The starting design is a nanobody (VHH) that sits against serine acetyltransferase using CDR2, CDR3 and part of its framework. The structures and binding effects described here are plausible, but all are computed rather than measured.

Target: MTFQVDIHPAAKIGRGIMLDHATGIVVGETAVIENDVSILQSVTLGGTGKSGGDRHPKIREGVMIGAGAKILGNIEVGRGAKIGAGSVVLQPVPPHTTAAGVPARIVGKPDSDKPSMDMDQHFKRY

Starting nanobody: QVQLQESGGGSVQAGGSLTLSCAASGYTYDNVVDGWFRQAPGKENEGVAAIDSKSGSTTYADSVKGRFTISRDNAKDTVYLRMNSLKPEDTAIYYCASIPLNVQFSDSDVYWGQGTQVTVSS

Structure prediction before any mutation:
Amino acid sequence: MTFQVDIHPAAKIGRGIMLDHATGIVVGETAVIENDVSILQSVTLGGTGKSGGDRHPKIREGVMIGAGAKILGNIEVGRGAKIGAGSVVLQPVPPHTTAAGVPARIVGKPDSDKPSMDMDQHFKRY
Amino acid sequence: QVQLQESGGGSVQAGGSLTLSCAASGYTYDNVVDGWFRQAPGKENEGVAAIDSKSGSTTYADSVKGRFTISRDNAKDTVYLRMNSLKPEDTAIYYCASIPLNVQFSDSDVYWGQGTQVTVSS
């Protein structure tokens, strides 16, 4: 696919969003991405409902989403959370925690308040 | 075309048990996460449990840990949710979903069943 990003025009996108290696990123119609979020390649913010309405993830300020992660449904990824590469996130993620795995679990806490701003962060993969 | 069909719903008294089944047909993906989701009246759809078809790894919502068990019979392409110690707040329409891991996602990349009603009376 030669297109780098597929963001639905109705998605609510904050400022300071970093799309690092932005190939294969998909953001659904009702997704919310707050300020200072970093999203690596092949990340999907997808819906999990049959009906319309508010069905996509809510990504709070300062979150970092590792490459290949799939975050699905109207769930909150709390401020400053870190999502490990390749993770499938189907449950809300508390602020200032790291979620990783398939399906994802809480595995720890990030080193900083805004992991998206820390270029040295390294995700663990299950 | 993938079709998912839930069964096993119904009414039970608090403290009772039910087992939901979700049978897949037309299934062509070999690496999926299967899950159960529920929607109570006036509430958002929430994830209940999920299982990786390949590794068998599972996760549960905090509200159901220790009471619900997800499992999968790969030979039958069927996922189960055994629900014990049911509470009135477990009352919802329960949906199974299948989430392919090795394809490009969009809004239509999650396959959903029709839903089955679970009602728990106090």
């Amino acid at each position: 696919m030669t297109f780098q990003v597929d963001i639905h025009p109705a998605a609510k996108i904050g400022r300071g969003i970093m799309l690092d290696h932005a190939t294969g990123i998909v953001v659904g119609e009702t997704a919310v991405i707050e300020n200072d979020v970093s999203i690596l390649q092949s990340v999907t913010l997808g819906g999990t409902g049959k009906s319309g309405g508010d069905r996509h993830p809510k990504i709070r300020e300062g979150v970092m989403i590792g490459a290949g992660a799939k975050i699905l449904g109207n769930i909150e990824v709390g401020r400053g959370a870190k999502i490990g590469a390749g993770s499938v996130v189907l449950q809300p993620v508390p602020p200032h925690t790291t979620a990783a795995g398939v399906p994802a679990r809480i595995v720890g806490k990030p080193d900083s308040d805004k992991p998206s701003m820390d270029m040295d962060q390294h995700f663990k993969r299950y | 075309q993938v079709q998912l069909q839930e069964s096993g719903g119904g009414s039970v008294q608090a403290g009772g048990s039910l087992t939901l089944s979700c049978a897949a047909s037309g299934y062509t993906y070999d690496n999926v996460v299967d899950g159960w989701f529920r929607q109570a009246p006036g509430k958002e759809n929430e994830g209940v449990a999920a299982i990786d078809s390949k590794s068998g790894s599972t996760t549960y919502a905090d509200s159901v840990k220790g009471r619900f068990t997800i499992s999968r019979d790969n030979a039958k392409d069927t996922v189960y949710l055994r629900m014990n110690s049911l509470k009135p707040e477990d009352t919802a329409i329960y949906y199974c979903a299948s989430i392919p891991l090795n394809v490009q996602f969009s809004d239509s990349d999650v396959y959903w069943g029709q839903g089955t009603q679970v009602t728990v009376s106090s």

Numbering runs sequentially along each chain, not by an antibody scheme. In CDR2, A50, D52 and T59 lie against the target's V102–P103 loop, while S57 and T58 hydrogen-bond to target R105. In CDR3, I99 covers target L72 and L90, F105 leans on target K70, and D107 hydrogen-bonds to target H56. The framework reaches target T48, G49, N74, L90 and Q91.

## Step 1: A50L, S57R, D107S

The binder's A50 rests on target P103, while S57 and D107 hydrogen-bond to target R105 and H56, respectively. The variant with all three changes looks, in prediction, like a worse binder than the start. It has no reliable pose, but leucine may crowd the proline, and the two arginines may repel.

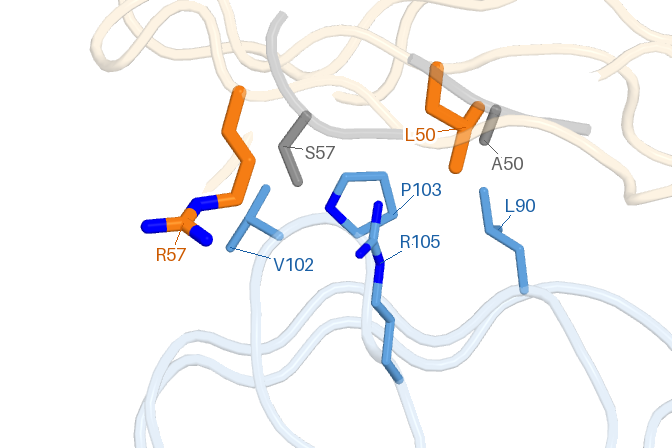
A50L and S57R near target L90, V102, P103 and R105, with old side chains gray, new ones orange and target residues blue. Throughout, dashed lines are the polar contacts of just the one model drawn; the text goes by what most predictions agree on, which may be fewer bonds.

## Step 2: T59F, P100G

The binder's T59 lies against target P103, and P100 grazes target K70. With these changes, the nanobody is predicted to end up binding worse. Its placement is uncertain; the ring may be too bulky, or glycine may loosen CDR3.

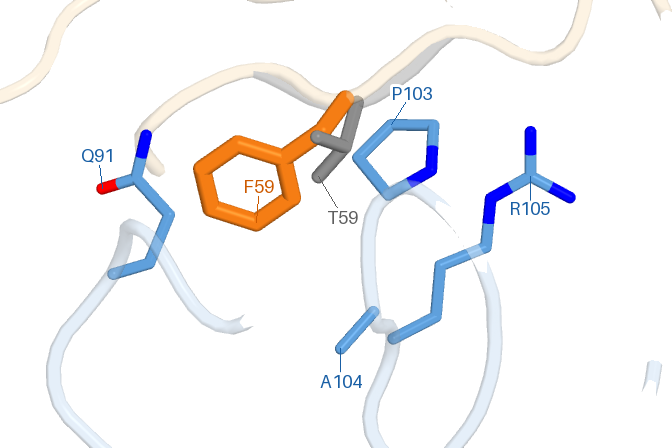
T59F, overlaid on the earlier pose, with target Q91, P103, A104 and R105.

## Step 3: D107H

Here only the binder aspartate that bonds to target H56 changes. Relative to the start, D107H seems to disfavor complex formation in the model. No dependable pose emerges, but a carboxylate plausibly partners H56 better than another histidine does.

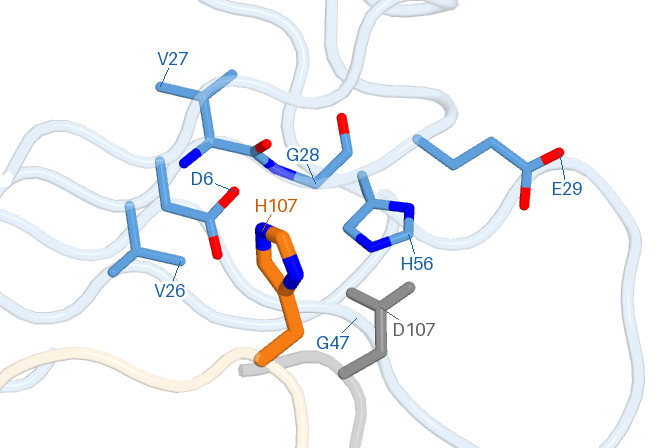
D107H with target D6, V26, E29, G47 and H56.

## Step 4: V103E, S106Y, D107E

The binder's V103 and S106 have no lasting target contact, and D107 bonds to target H56. The predicted effect is a probable improvement, and this becomes the best design so far.

E103 hydrogen-bonds to target S42, and Y106 lies on target V26. E107 keeps the H56 bond, forms a salt bridge with target R55, and both touches target G47 and bonds to its backbone. Nearby, the backbone of binder N102 gains a bond to target K70, and F105 reaches target L72. Longer side chains appear to close gaps, though this step cannot apportion the credit.

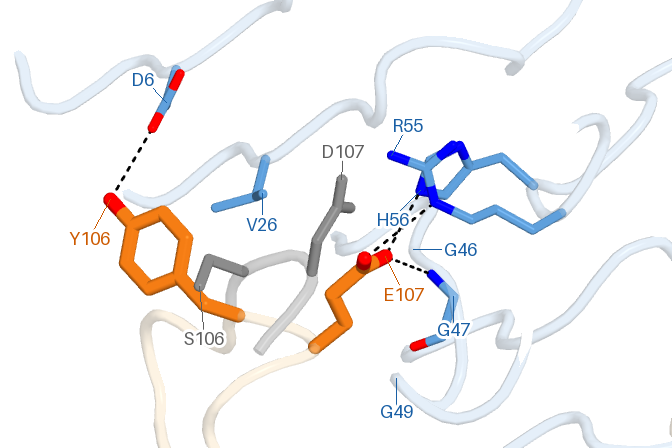
D107E and S106Y with target D6, V26, G47, R55 and H56.

## Step 5: T59G

The binder's T59 now touches target P103 and hydrogen-bonds to the backbone of target A104. The modelled T59G variant looks like a worse binder than the best design so far. Glycine only brushes P103 and has no hydroxyl to offer. Bonds from binder T58 to target R105 and from binder E103 to target S42 also vanish, although binder F37 gains contact with target L90. Threonine probably steadies this edge.

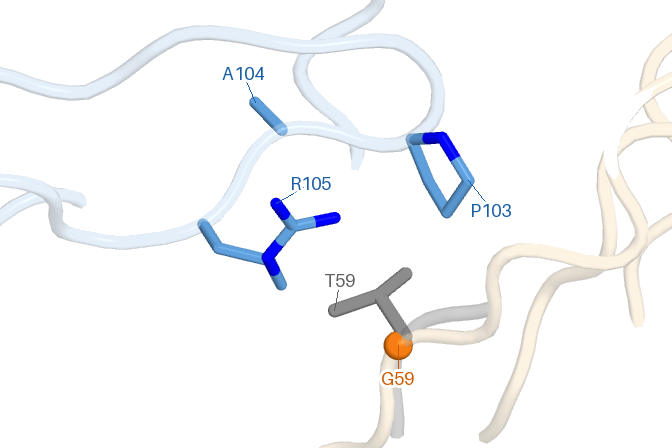
T59G with target P103, A104 and R105.

## Step 6: T58A, Y106D

The binder's T58 bonds to target R105 through a backbone hydrogen bond, and Y106 covers target V26. After both changes, the nanobody is expected to bind far worse, and it cannot be placed reliably. Alanine can still make backbone bonds, so trading a ring for a charge beside valine is the likelier cause, though neither change is tested alone.

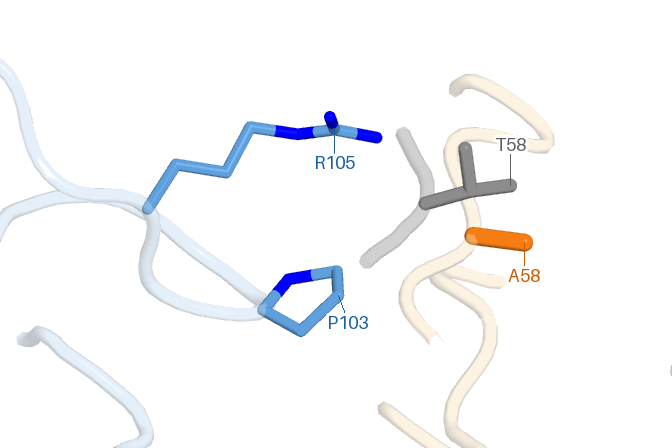
T58A with target P103 and R105.

## Step 7: D52M, F105V, V110R

The binder's D52 touches target V102, F105 spans target T44, K70 and L72, and V110 meets target T48. Relative to the best design so far, these changes are computed to disfavor complex formation strongly. No clear pose shows why, though valine probably cannot fill the space the ring leaves.

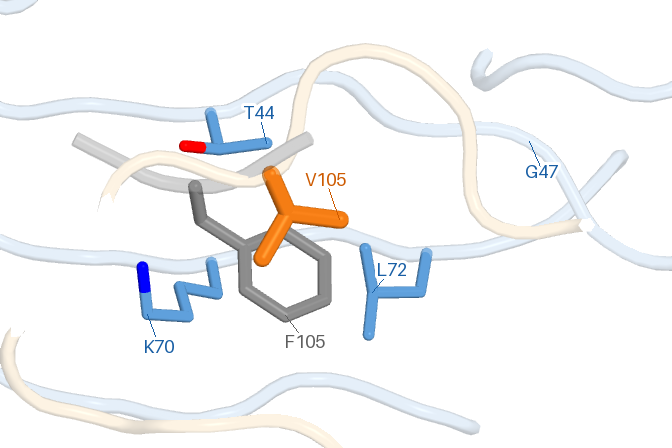
F105V with target T44, G47, K70 and L72.

## Step 8: F105D

This time the binder's ring on target T44, K70 and L72 is replaced alone. The prediction for F105D: a probable large impairment. The pose is unresolved, but a small, charged side chain is a poor match for leucine and the hydrocarbon stem of lysine. The patch appears to need nonpolar bulk despite the lysine's positive charge.

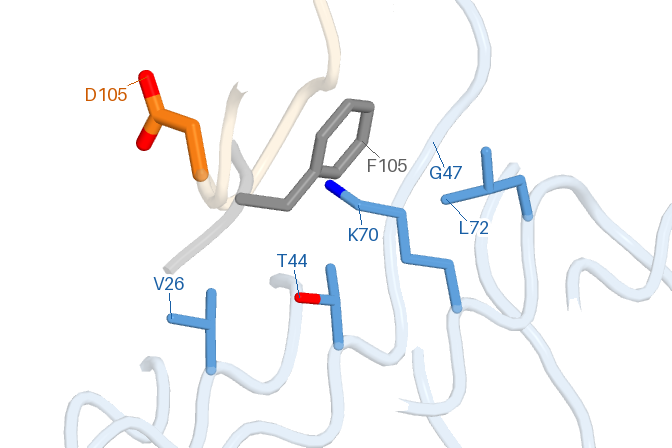
F105D with target V26, T44, G47, K70 and L72.

## Step 9: E107D

The binder's E107 engages target G47, R55 and H56, and this change restores the starting residue. In prediction, E107D looks like a worse binder than the best design so far.

Aspartate retains the R55 salt bridge and the H56 bond but no longer reaches target G47. Binder F37, E44 and N102 also lose contacts with target T48, N74 and K70, respectively. Since the charge is unchanged, glutamate's advantage probably comes from its length.

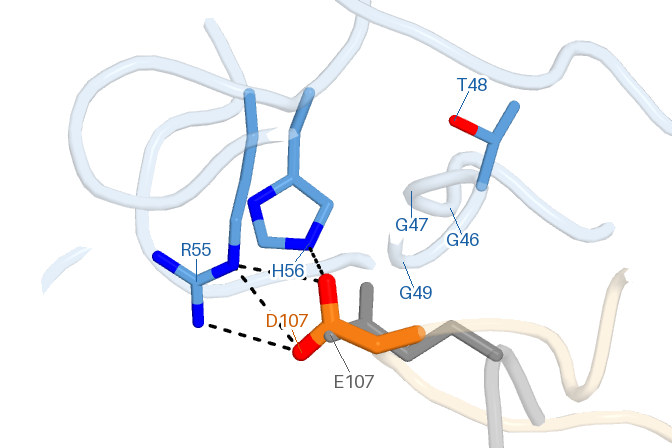
E107D with target G47, T48, R55 and H56.

## Step 10: I51Y, S57T, L101V

The binder's I51 skims target P103, S57 skims target V102, P103 and R105, and L101 rests on target V102. This variant ends up with far worse predicted binding and no settled pose. Valine may fall short of its partner, or tyrosine may distort CDR2.

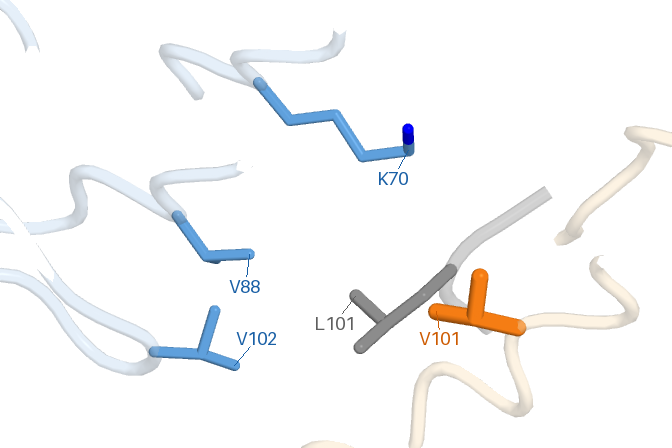
L101V, overlaid on the earlier pose, with target K70, V88 and V102.

## Step 11: L101F

Now only the binder leucine on target V102 changes. Relative to the best design so far, L101F seems to strongly disfavor the modelled complex. There is no trustworthy pose, but both residues are hydrophobic, which suggests that shape matters here.

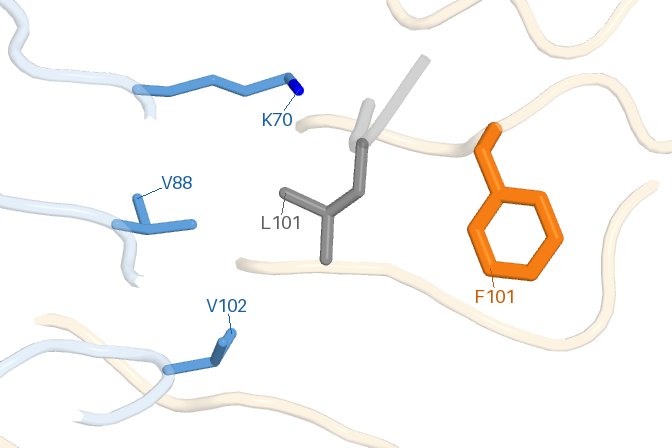
L101F, overlaid on the earlier pose, with target K70, V88 and V102.

## Step 12: S57A, E103Y, E107L

The binder's S57 lightly touches target V102, P103 and R105, E103 bonds to target S42, and E107 holds target G47, R55 and H56. The computed result is a probable severe impairment, with the placement left unclear. Leucine cannot make glutamate's polar bonds, a likely cost, though the other changes may contribute.

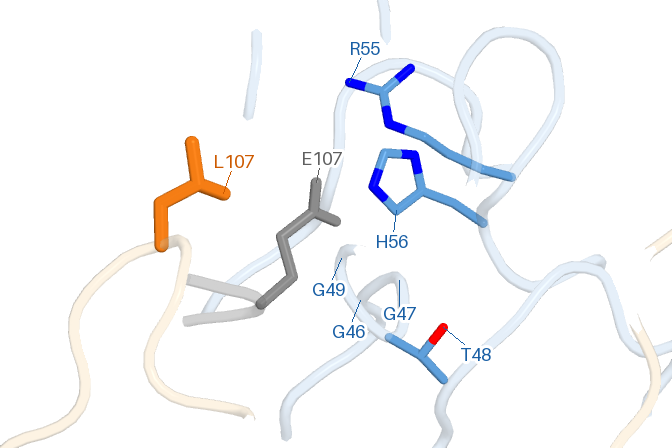
E107L, overlaid on the earlier pose, with target G47, T48, R55 and H56.

## Step 13: P100Q

The binder's P100 makes only glancing contact with target K70. The P100Q variant is predicted to be a far worse binder than the best design so far. It has no convincing pose, and so slight a contact does not explain the loss. Proline may hold CDR3 in shape, which would also fit step 2.

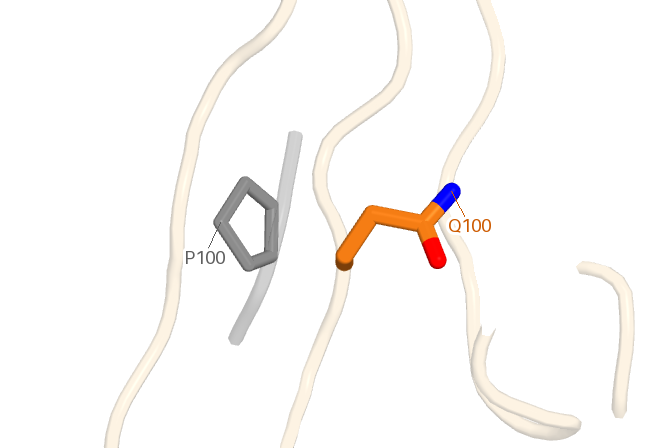
P100Q, overlaid on the earlier pose, with no target residue near enough to draw.

## Step 14: T59Y, L101I, N102D

The binder's T59 meets target P103 and A104, L101 meets target V102, and N102 has a backbone bond to target K70. With all three changed, the nanobody is expected to bind far worse. Its position is uncertain, and so is the cause, although earlier steps suggest that positions 59 and 101 are sensitive to shape.

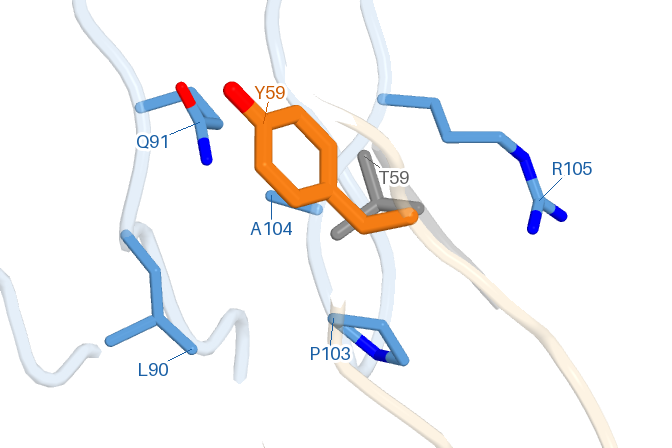
T59Y, overlaid on the earlier pose, with target L90, Q91, P103, A104 and R105.

## Step 15: D52A, Q104P

The binder's D52 lies against target V102, and Q104 against target G24. Relative to the best design so far, the pair is predicted to favor complex formation, and both changes are kept.

A52 just brushes target V102 and P103, P104 grazes target Q4, and binder F37 gains contact with target L90. These contacts explain little. Removing a charge beside a nonpolar loop may help, as may stiffening CDR3, but the effects cannot be separated.

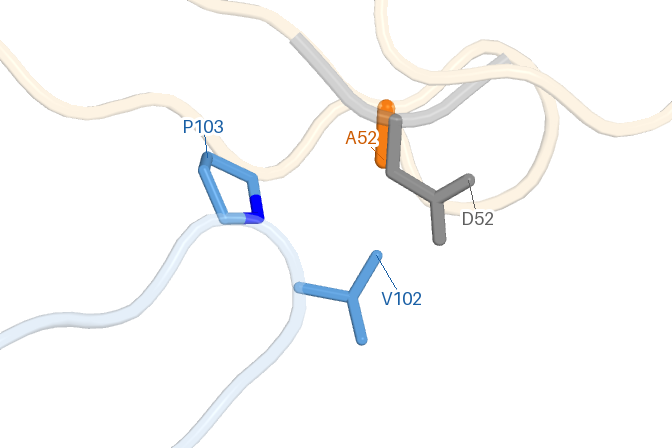
D52A with target V102 and P103.

## Step 16: V110I

In the best design so far, the binder's V110 has no persistent target contact. The prediction for V110I: a probable large improvement, so it is kept.

I110 only lightly touches target G47 and L72. Elsewhere, binder N45 now touches and hydrogen-bonds to target T48, and binder P104 settles on target G24. The added carbon may help the whole interface seat better, since its own contacts seem too slight to explain the gain.

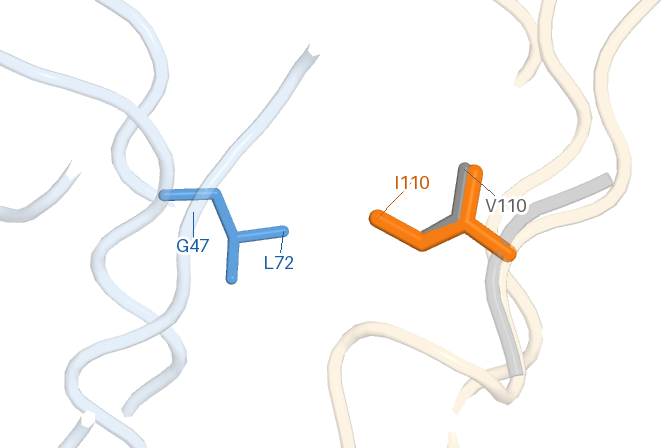
V110I with target G47 and L72.

## The resulting design

The best design overall comes from step 16 and carries D52A, V103E, Q104P, S106Y, D107E and V110I. It is predicted to bind far better than the start, with a confidently modelled interface.

Final nanobody: QVQLQESGGGSVQAGGSLTLSCAASGYTYDNVVDGWFRQAPGKENEGVAAIASKSGSTTYADSVKGRFTISRDNAKDTVYLRMNSLKPEDTAIYYCASIPLNEPFYESDIYWGQGTQVTVSS

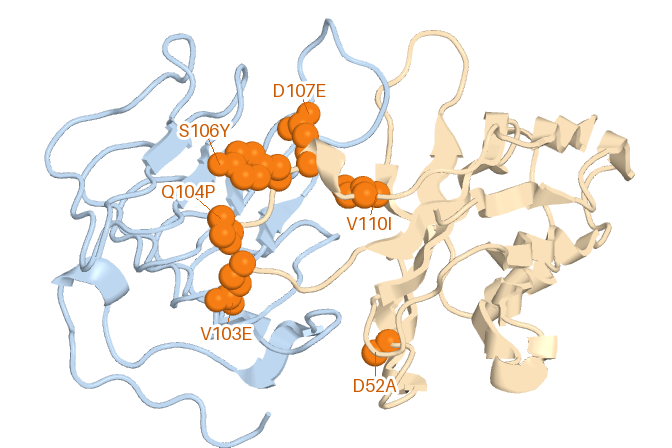
The final complex, with the target pale blue, the binder pale orange and the changed side chains as orange spheres.

The predictions favor an interface built around CDR3. They call for a large nonpolar side chain at binder position 105, over target T44, K70 and L72, and an acid at 107 long enough to reach both target H56 and the backbone of target G47. They also favor leucine at 101 against target V102, proline at 100 and isoleucine at 110. The binder's A52, E103, P104 and Y106 have support only in combination with other changes.

Around this core, binder A50, T58 and T59 hold target P103 and R105, with threonine preferred at 59. Binder I99 and the framework cover target T48, L72 and L90, though those binder positions remain untested. The predictions argue against aspartate at 105, a shorter or uncharged side chain at 107, an aromatic ring at 101, glycine at 59, and replacing the proline at 100, however little of the target it touches.